Reading an antibody interface on a sulfur carrier protein

The target is the molybdopterin synthase sulfur carrier subunit from Rhodothermales, possibly one domain of it. The binder is an antibody Fv, with a heavy chain (HC) and a light chain (LC), each numbered sequentially. All structures and changes in binding here are computed, not measured.

Target sequence: MEGEERGGCWIGPAPDAFRGRPSSPFVQASPHVTVRVLLFDVLRREVGASEVTAEVPDGGTAGLLLDQLAEAHAPVARHRPVVRLAVNRRYVPAETPLADGDEVALITPVSGG

Starting design: VH: QVQLVQSGAEVRKPGASTKVSCKASGYTFTYYSMHWVRQAPGQGLEWMGIINPESGEATYAQKLQGRVTMTRDTSTSTVYMELSSLRSEDTAVYYCARALLAVATGSPALAYWGQGTLVTVSS VL: QSVLTQPSSVSGTPGQRVTISCSGSSSNIGGNSVNWYQQLPGTAPKLLIYGNNNRPSGVPDRFSGSKSGTSASLAISGLQSEDEADYYCAAIDDSLDALVFGGGTKLTVL

In silico complex, binder last:
Amino acid sequence: MEGEERGGCWIGPAPDAFRGRPSSPFVQASPHVTVRVLLFDVLRREVGASEVTAEVPDGGTAGLLLDQLAEAHAPVARHRPVVRLAVNRRYVPAETPLADGDEVALITPVSGG
Amino acid sequence: QVQLVQSGAEVRKPGASTKVSCKASGYTFTYYSMHWVRQAPGQGLEWMGIINPESGEATYAQKLQGRVTMTRDTSTSTVYMELSSLRSEDTAVYYCARALLAVATGSPALAYWGQGTLVTVSS
Amino acid sequence: QSVLTQPSSVSGTPGQRVTISCSGSSSNIGGNSVNWYQQLPGTAPKLLIYGNNNRPSGVPDRFSGSKSGTSASLAISGLQSEDEADYYCAAIDDSLDALVFGGGTKLTVL
Repeated sequence: MEGEERGGCWIGPAPDAFRGRPSSPFVQASPHVTVRVLLFDVLRREVGASEVTAEVPDGGTAGLLLDQLAEAHAPVARHRPVVRLAVNRRYVPAETPLADGDEVALITPVSGG
Repeated sequence: QVQLVQSGAEVRKPGASTKVSCKASGYTFTYYSMHWVRQAPGQGLEWMGIINPESGEATYAQKLQGRVTMTRDTSTSTVYMELSSLRSEDTAVYYCARALLAVATGSPALAYWGQGTLVTVSS
Repeated sequence: QSVLTQPSSVSGTPGQRVTISCSGSSSNIGGNSVNWYQQLPGTAPKLLIYGNNNRPSGVPDRFSGSKSGTSASLAISGLQSEDEADYYCAAIDDSLDALVFGGGTKLTVL
């Protein structure tokens, strides 16, 4: 599960070693991934942003991400039954693991009346 | 549909121990930390500690260190809090509470709470 | 004494805006985000505000939070009778390596 699965964000030498060890028991030392969440249409309008950044633990799935976004943003919770997930422009099931730097789009059906 | 269901009320004598369970459902148990918070009658909230259900590692409030143990059983999605050498001031409602986010980015926000377990310490 | 200091009680009438203060130090509020909880009589606490000023799903927008320096404030606009409850602030305290709560504020709606 090493570098190749994470999309290879760094190709050159690593920057100076991070000294960001947890200063308290509440900061997890476990690896996590950061993703870009893209919002369109009704979600973009009601959340008030076209993009938000989110974090999940290493091995976290698109479904976990959606759960957290729904808890954090009422519009996501309201539209959740009809939201479809796309990771890097491909529709995916909720079980799909996320990698650092992934783009995760929350797609809602267009209301065509 | 996240649910935290705690074991029932207990009456204990001073010097005894109590062990309260908290069964989680509706989410992936190992992804979220679990906290324990107690509230003595007519008093405020007091944080007791946190357990990482993936590793089983726990951290306790300094005043309770040595008397409290938190464990979990991943096969039943259950966390436990055991408090020993009970005193009358340990009479309280004990809550388990799950963090809002799987990855903590600040002060843990406790989004889901069990129904509470009254533990009465009485001679 | 609670590490975070709150008034023991506040009151207001329906429709008013009330605030509940939470005073801490550089080891807690000064460096860490503040969360707020509402506790109705006989119930478990409910998360009301997280990360200083964010509302989780299901919390009305008349609840708002703010933080300045080592103090935080919860504001409730358009006060309603069902807002009568106890309110707690909370934050990490770096020196205690603990989550600390304020002593609680009883809000009475007159």

In the starting model, HC H35, W47, I50 and P108 join LC I92 and L99 around target F26, in a loop. HC Y31 and the CDR-H3 residues A102 and V103 meet the target's strands around P57. HC L100 and Y112 and LC S57 hold the helix bearing target E71. This design is the first running best, and each variant is built on and compared with the running best.

Problem: Are HC Y112D and LC D97E together expected to be affinity-enhancing or affinity-reducing?

Solution: Expected to be reducing, so neither is kept. HC Y112 hydrogen-bonds to target E71 and rests against it, while LC D97 lies against target P25. The variant cannot be placed reliably. An aspartate near E71 could repel it, though the two substitutions are not separated.

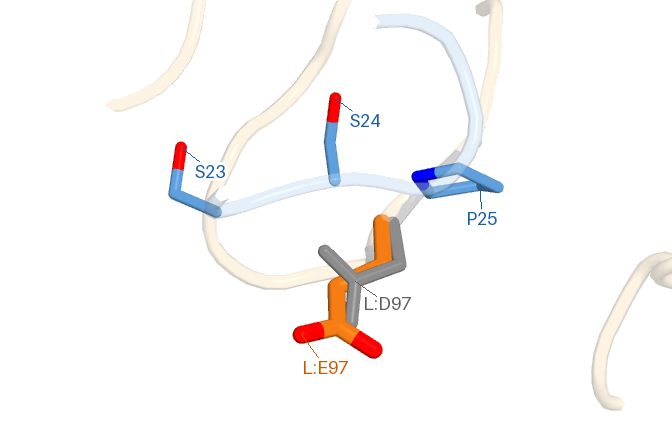
LC D97E laid onto the earlier pose near target S23, S24 and P25, with the old side chain gray, the new one orange and target residues blue. The close-ups each come from a single predicted structure, whose polar contacts are dashed; the text counts only contacts that most of the models share.

Problem: If we introduce HC Y31N and I50W, should we expect the binder to improve?

Solution: No, expect a decline, and the running best stands. Y31 in CDR-H1 covers target P57 and L64 and hydrogen-bonds to the target G59 backbone, while I50 in CDR-H2 touches target F26. With no dependable model of the variant, we can only infer that asparagine covers too little or that tryptophan crowds F26.

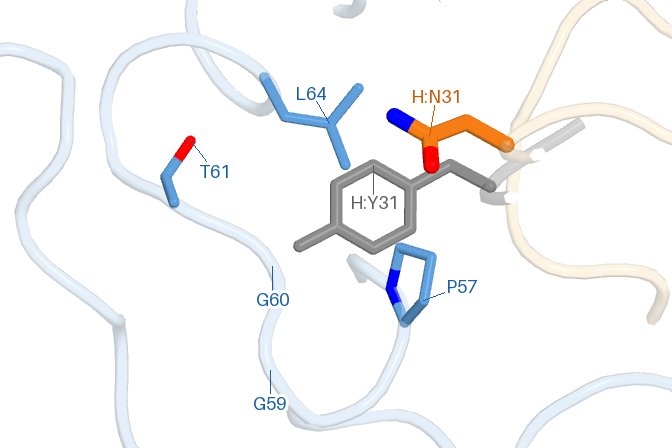
HC Y31N beside target P57, G59 and L64.

Problem: Could HC Y31K, HC L100D and LC Y50L boost affinity for the target?

Solution: No, they are predicted to reduce it and are dropped. HC Y31 again gives up its ring, and HC L100, which leans on target E71, becomes a like-charged neighbour. LC Y50, in the framework, only grazes target A72 beforehand. The new arrangement is uncertain, so either HC change is merely a plausible cause.

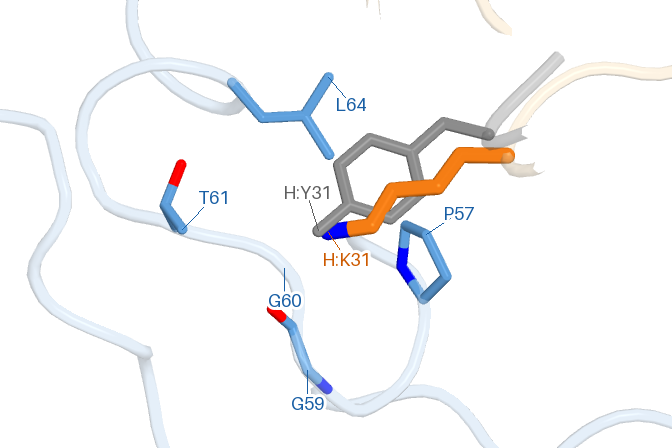
HC Y31K laid onto the earlier pose near target P57, G59 and L64.

Problem: Are HC T28A and V103I expected to raise or lower affinity?

Solution: Expected to lower it, so we keep neither. T28 in CDR-H1 has no lasting target contact, whereas V103 nestles among target H32, E55, V56 and P57. That spot may lack room for a longer side chain, but no trustworthy pose emerges to confirm this.

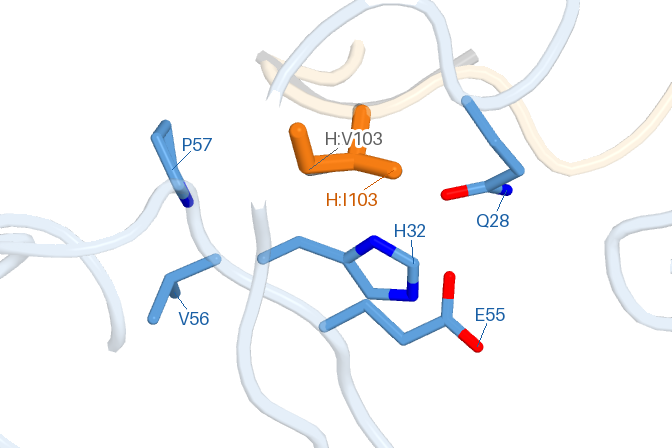
HC V103I among target H32, E55, V56 and P57.

Problem: With HC E54R, LC S57T and LC A98I, should we expect the binder to improve?

Solution: Yes, improvement is expected, and this becomes the running best. HC E54 makes no regular contact, but R54 brushes target P57 and D58, where a positive charge may be more welcome. LC T57 in CDR-L2 keeps serine's hydrogen bonds to the backbone of target A70, E71 and A74, though not H73. LC I98, like the alanine, only skims target F26. These small differences do not clearly explain the gain.

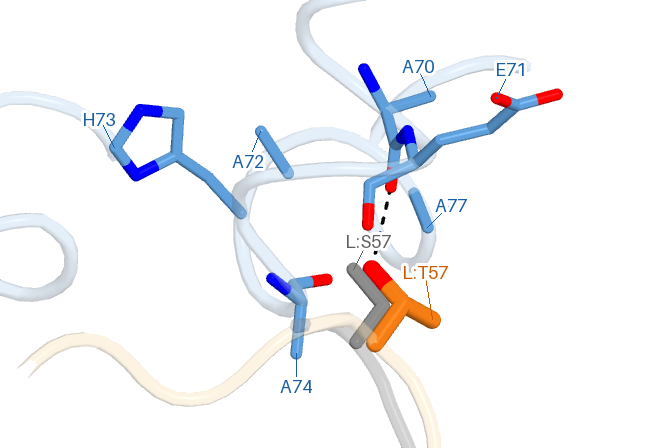
LC S57T beside target A70, E71, H73 and A74.

Problem: Could HC A104Q and G106P strengthen binding?

Solution: No, binding is predicted to fall sharply, and both are discarded. In CDR-H3, A104 lightly touches target F26, V27 and Q28, and G106 grazes target G20. The variant has no convincing placement. Added bulk or proline's restricted backbone may disturb the loop's shape.

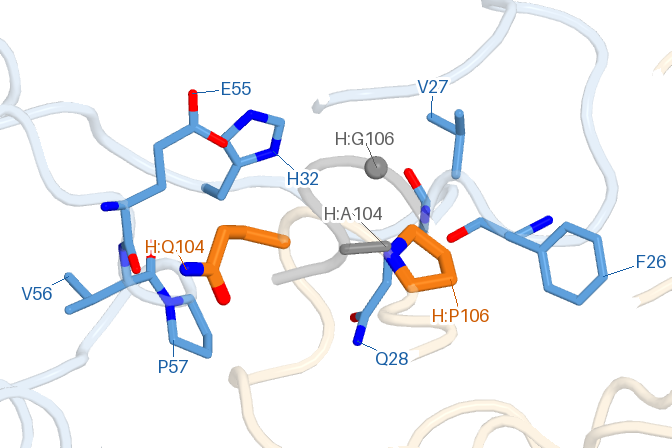
HC A104Q and G106P laid onto the earlier pose near target F26, V27 and Q28.

Problem: Are LC N32L and D97E expected to be affinity-enhancing or affinity-reducing?

Solution: Expected to be neither, so the running best stays. L32 in CDR-L1 reaches target F18, where asparagine had no regular partner. Position 97 in CDR-L3 trades contact with target P25 for a salt bridge to target R21. New contacts evidently need not bring a net gain. Since D97E is tolerated here, HC Y112D looks the likelier cause of the first variant's decline.

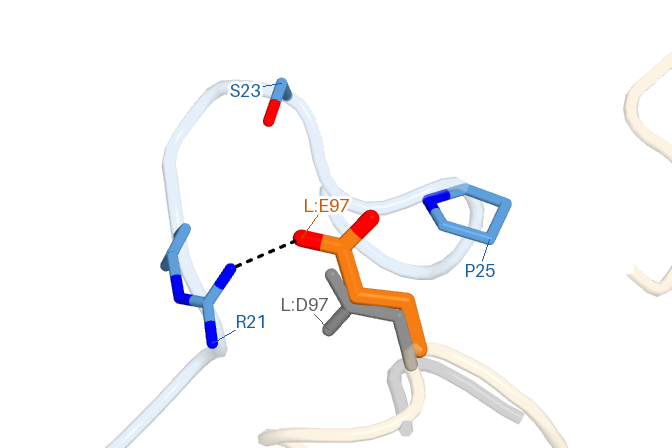
LC D97E near target R21, S23 and P25.

Problem: If we introduce LC S33M and T57Y, should we expect improvement?

Solution: No, expect a decline, and neither carries forward. S33 only brushes target F18, but T57 sits close against the target backbone around E71 and A74. Tyrosine probably cannot place its hydroxyl there, although the variant's pose is too uncertain to tell.

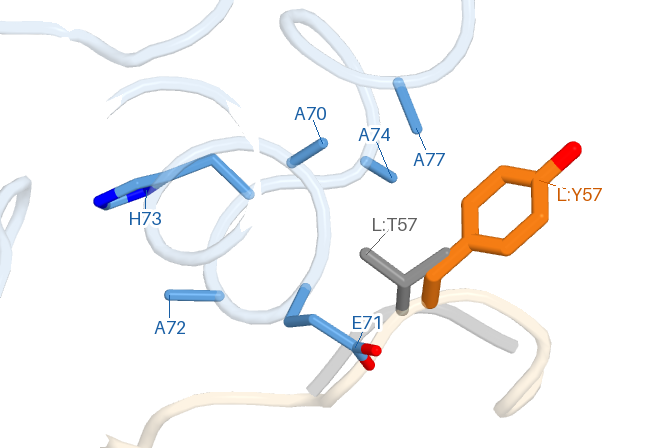
LC T57Y beside target A70, E71 and A74.

Problem: Could HC A102G and A109P boost affinity?

Solution: Yes, a boost is predicted, giving a new running best. A102 touches target P57 and bonds through its backbone to target Q68, while G102 only skims target T53, A54, E55 and Q68. Neither residue at 109 holds the target. The binder shifts: HC Y32 trades target L64 for a hydrogen bond to Q68, and HC I50 meets target P25 and F26. HC R98 loses a salt bridge to target E71, and HC V103 leaves target H32. The benefit may come from a reshaped CDR-H3.

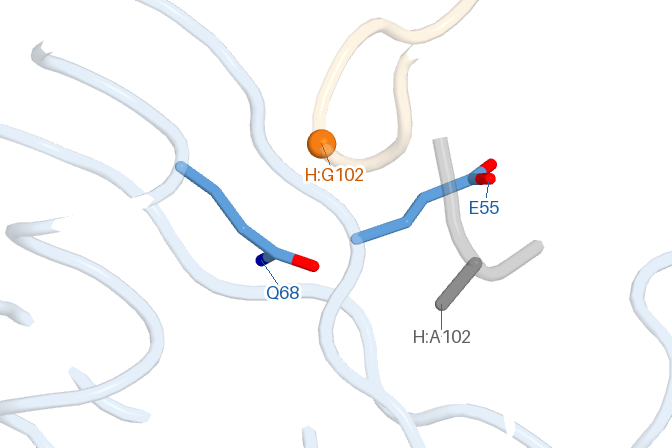
HC A102G near target E55 and Q68, with the old binder laid onto the new pose.

Problem: Are HC Y32T and LC P56S expected to raise or lower affinity?

Solution: Expected to lower it, so both are set aside. HC T32 loses tyrosine's hydrogen bond to target Q68, presumably being too short. LC S56 loses proline's light touch on target E71 and A72. As the binder moves, LC T57 gives up its backbone pairing with E71, and HC R98's restored salt bridge to E71 apparently does not compensate.

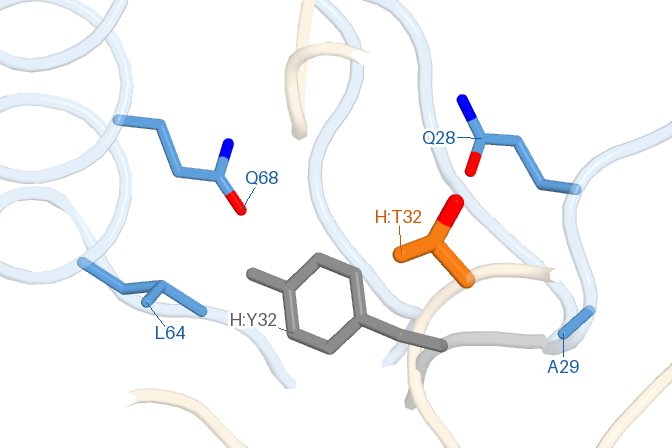
HC Y32T near target Q28, L64 and Q68.

Problem: With HC L101S and LC Y50D, should we expect the binder to improve?

Solution: No, expect a decline, leaving the running best in place. HC S101 keeps leucine's contact with target Q68 and adds a hydrogen bond to target E71. LC D50 loses the bond that tyrosine now makes to the target A72 backbone, though LC N54 takes up one as the pose shifts. Lost nonpolar surface, or another acid near E71, may outweigh the new bonds.

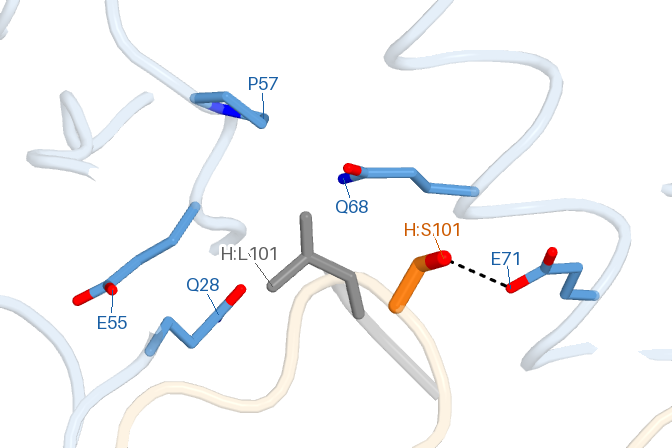
HC L101S near target Q68 and E71.

Problem: Could HC N52Q and G102F strengthen binding?

Solution: Yes, a large gain is predicted, and this is the new running best. Where glycine hardly made contact, F102 settles against target Q28, H32, E55, V56 and P57, and its backbone bonds to target Q68. The ring plausibly fills space that glycine left empty. Position 52 in CDR-H2 swaps its bond to the target A29 backbone for one to Q28. In the shifted pose, HC A104 touches H32 and bonds through its backbone to Q28 and E55, while HC H35 and I50 release target F26.

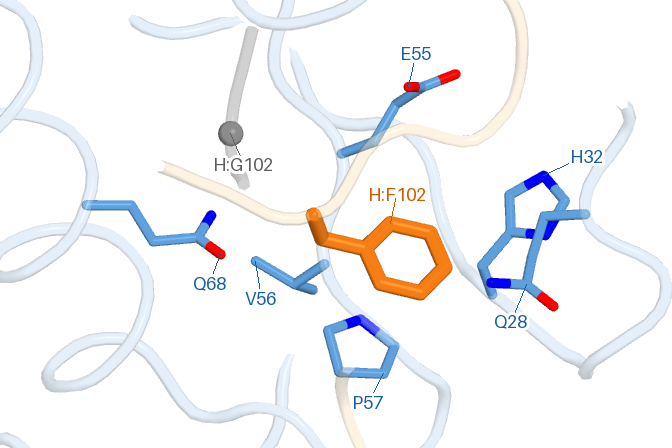
HC G102F among target Q28, H32, E55, V56 and P57, with the old binder laid onto the new pose.

Problem: Are HC Y31F, S33A and F102G expected to be affinity-enhancing or affinity-reducing?

Solution: Expected to be reducing, so none is kept. F31 still covers target P57 and L64 but cannot hydrogen-bond to target G59. A33 engages target Q28 more closely than serine did. G102 pairs with the target E55 backbone but loses the ring's broad contact, and as the binder moves, HC Q52 and A104 lose their bonds to Q28. The missing ring at 102 is the leading suspect.

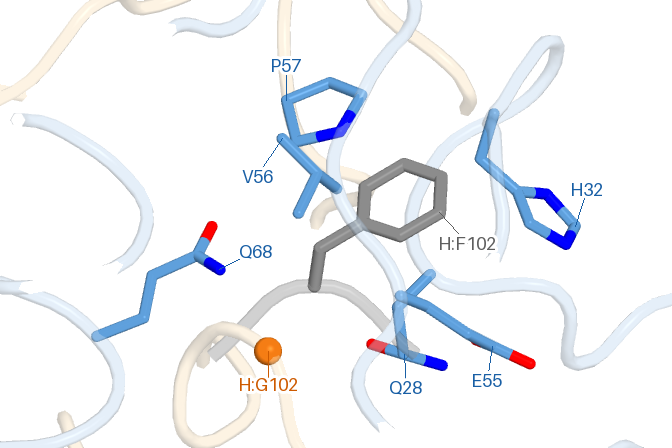
HC F102G among target Q28, H32, E55, V56 and P57.

Problem: If we introduce HC Y31F and Q52N, should we expect improvement?

Solution: No, expect no meaningful change, and the running best remains. F31 lies along target P57, G59, G60 and L64 without tyrosine's hydrogen bond, while N52 bonds to target S30 instead of Q28. Unless the effects cancel, neither the hydroxyl at 31 nor glutamine at 52 is essential. That points to F102 as the main source of the earlier large gain.

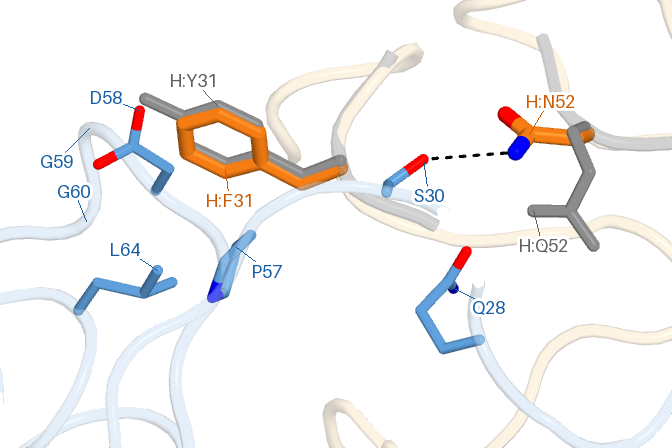
HC Y31F and Q52N near target Q28, S30, P57, G59 and L64.

Problem: Could HC V103R, LC S26D and LC T57H boost affinity?

Solution: No, a steep drop is predicted, and they are dropped. HC V103 now touches the target only lightly, whereas R103 meets target H32, bonds to the target Q28 backbone and forms a salt bridge with target E55. However, the binder shifts, and HC Q52 loses its bond to Q28, HC F102 leaves Q28 and HC L101 leaves target Q68. LC H57 keeps its backbone pairing with target E71 but loses threonine's other hydrogen bonds. LC position 26 stays clear of the target. Either larger residue, R103 or H57, could be unseating the interface.

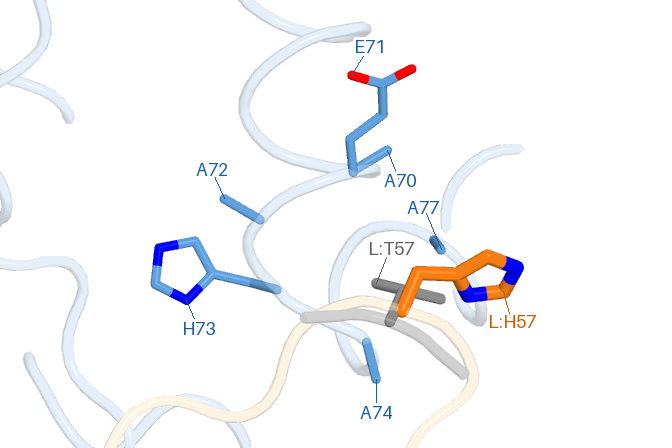
LC T57H near target A70, E71, A74 and A77.

The overall best comes from the HC N52Q and G102F variant. It carries HC N52Q, E54R, A102F and A109P with LC S57T and A98I. Its interface is modelled with confidence, and it is predicted to bind far better than the start.

Final design: VH: QVQLVQSGAEVRKPGASTKVSCKASGYTFTYYSMHWVRQAPGQGLEWMGIIQPRSGEATYAQKLQGRVTMTRDTSTSTVYMELSSLRSEDTAVYYCARALLFVATGSPPLAYWGQGTLVTVSS VL: QSVLTQPSSVSGTPGQRVTISCSGSSSNIGGNSVNWYQQLPGTAPKLLIYGNNNRPTGVPDRFSGSKSGTSASLAISGLQSEDEADYYCAAIDDSLDILVFGGGTKLTVL

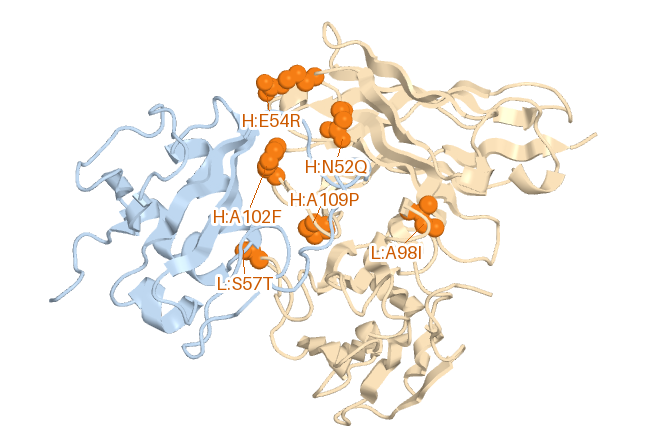
The final complex, with the target pale blue, the binder pale orange and side chains that differ from the start as orange spheres.

The predictions favor an aromatic ring at HC 102, against target Q28, H32 and the E55 to P57 strand, with compact V103 and A104 following it. They favor another ring at HC 31 over target P57 and L64, where tyrosine or phenylalanine appears to serve, and tyrosine at HC 32 to reach target Q68. Around target E71 and A72, the preferred design keeps leucines at HC 100 and 101, tyrosines at HC 112 and LC 50, and a small hydroxyl side chain at LC 57 to bond with the target backbone. Target F26 stays enclosed by nonpolar HC W47 and P108 and LC I92 and L99.

The predictions disfavor acids near target E71, bulky residues at LC 57, larger side chains at HC 103 or 104, and proline at HC 106. These warnings are inferences, since each substitution came with others. A new salt bridge or hydrogen bond is not enough to predict a gain, especially when existing contacts are displaced.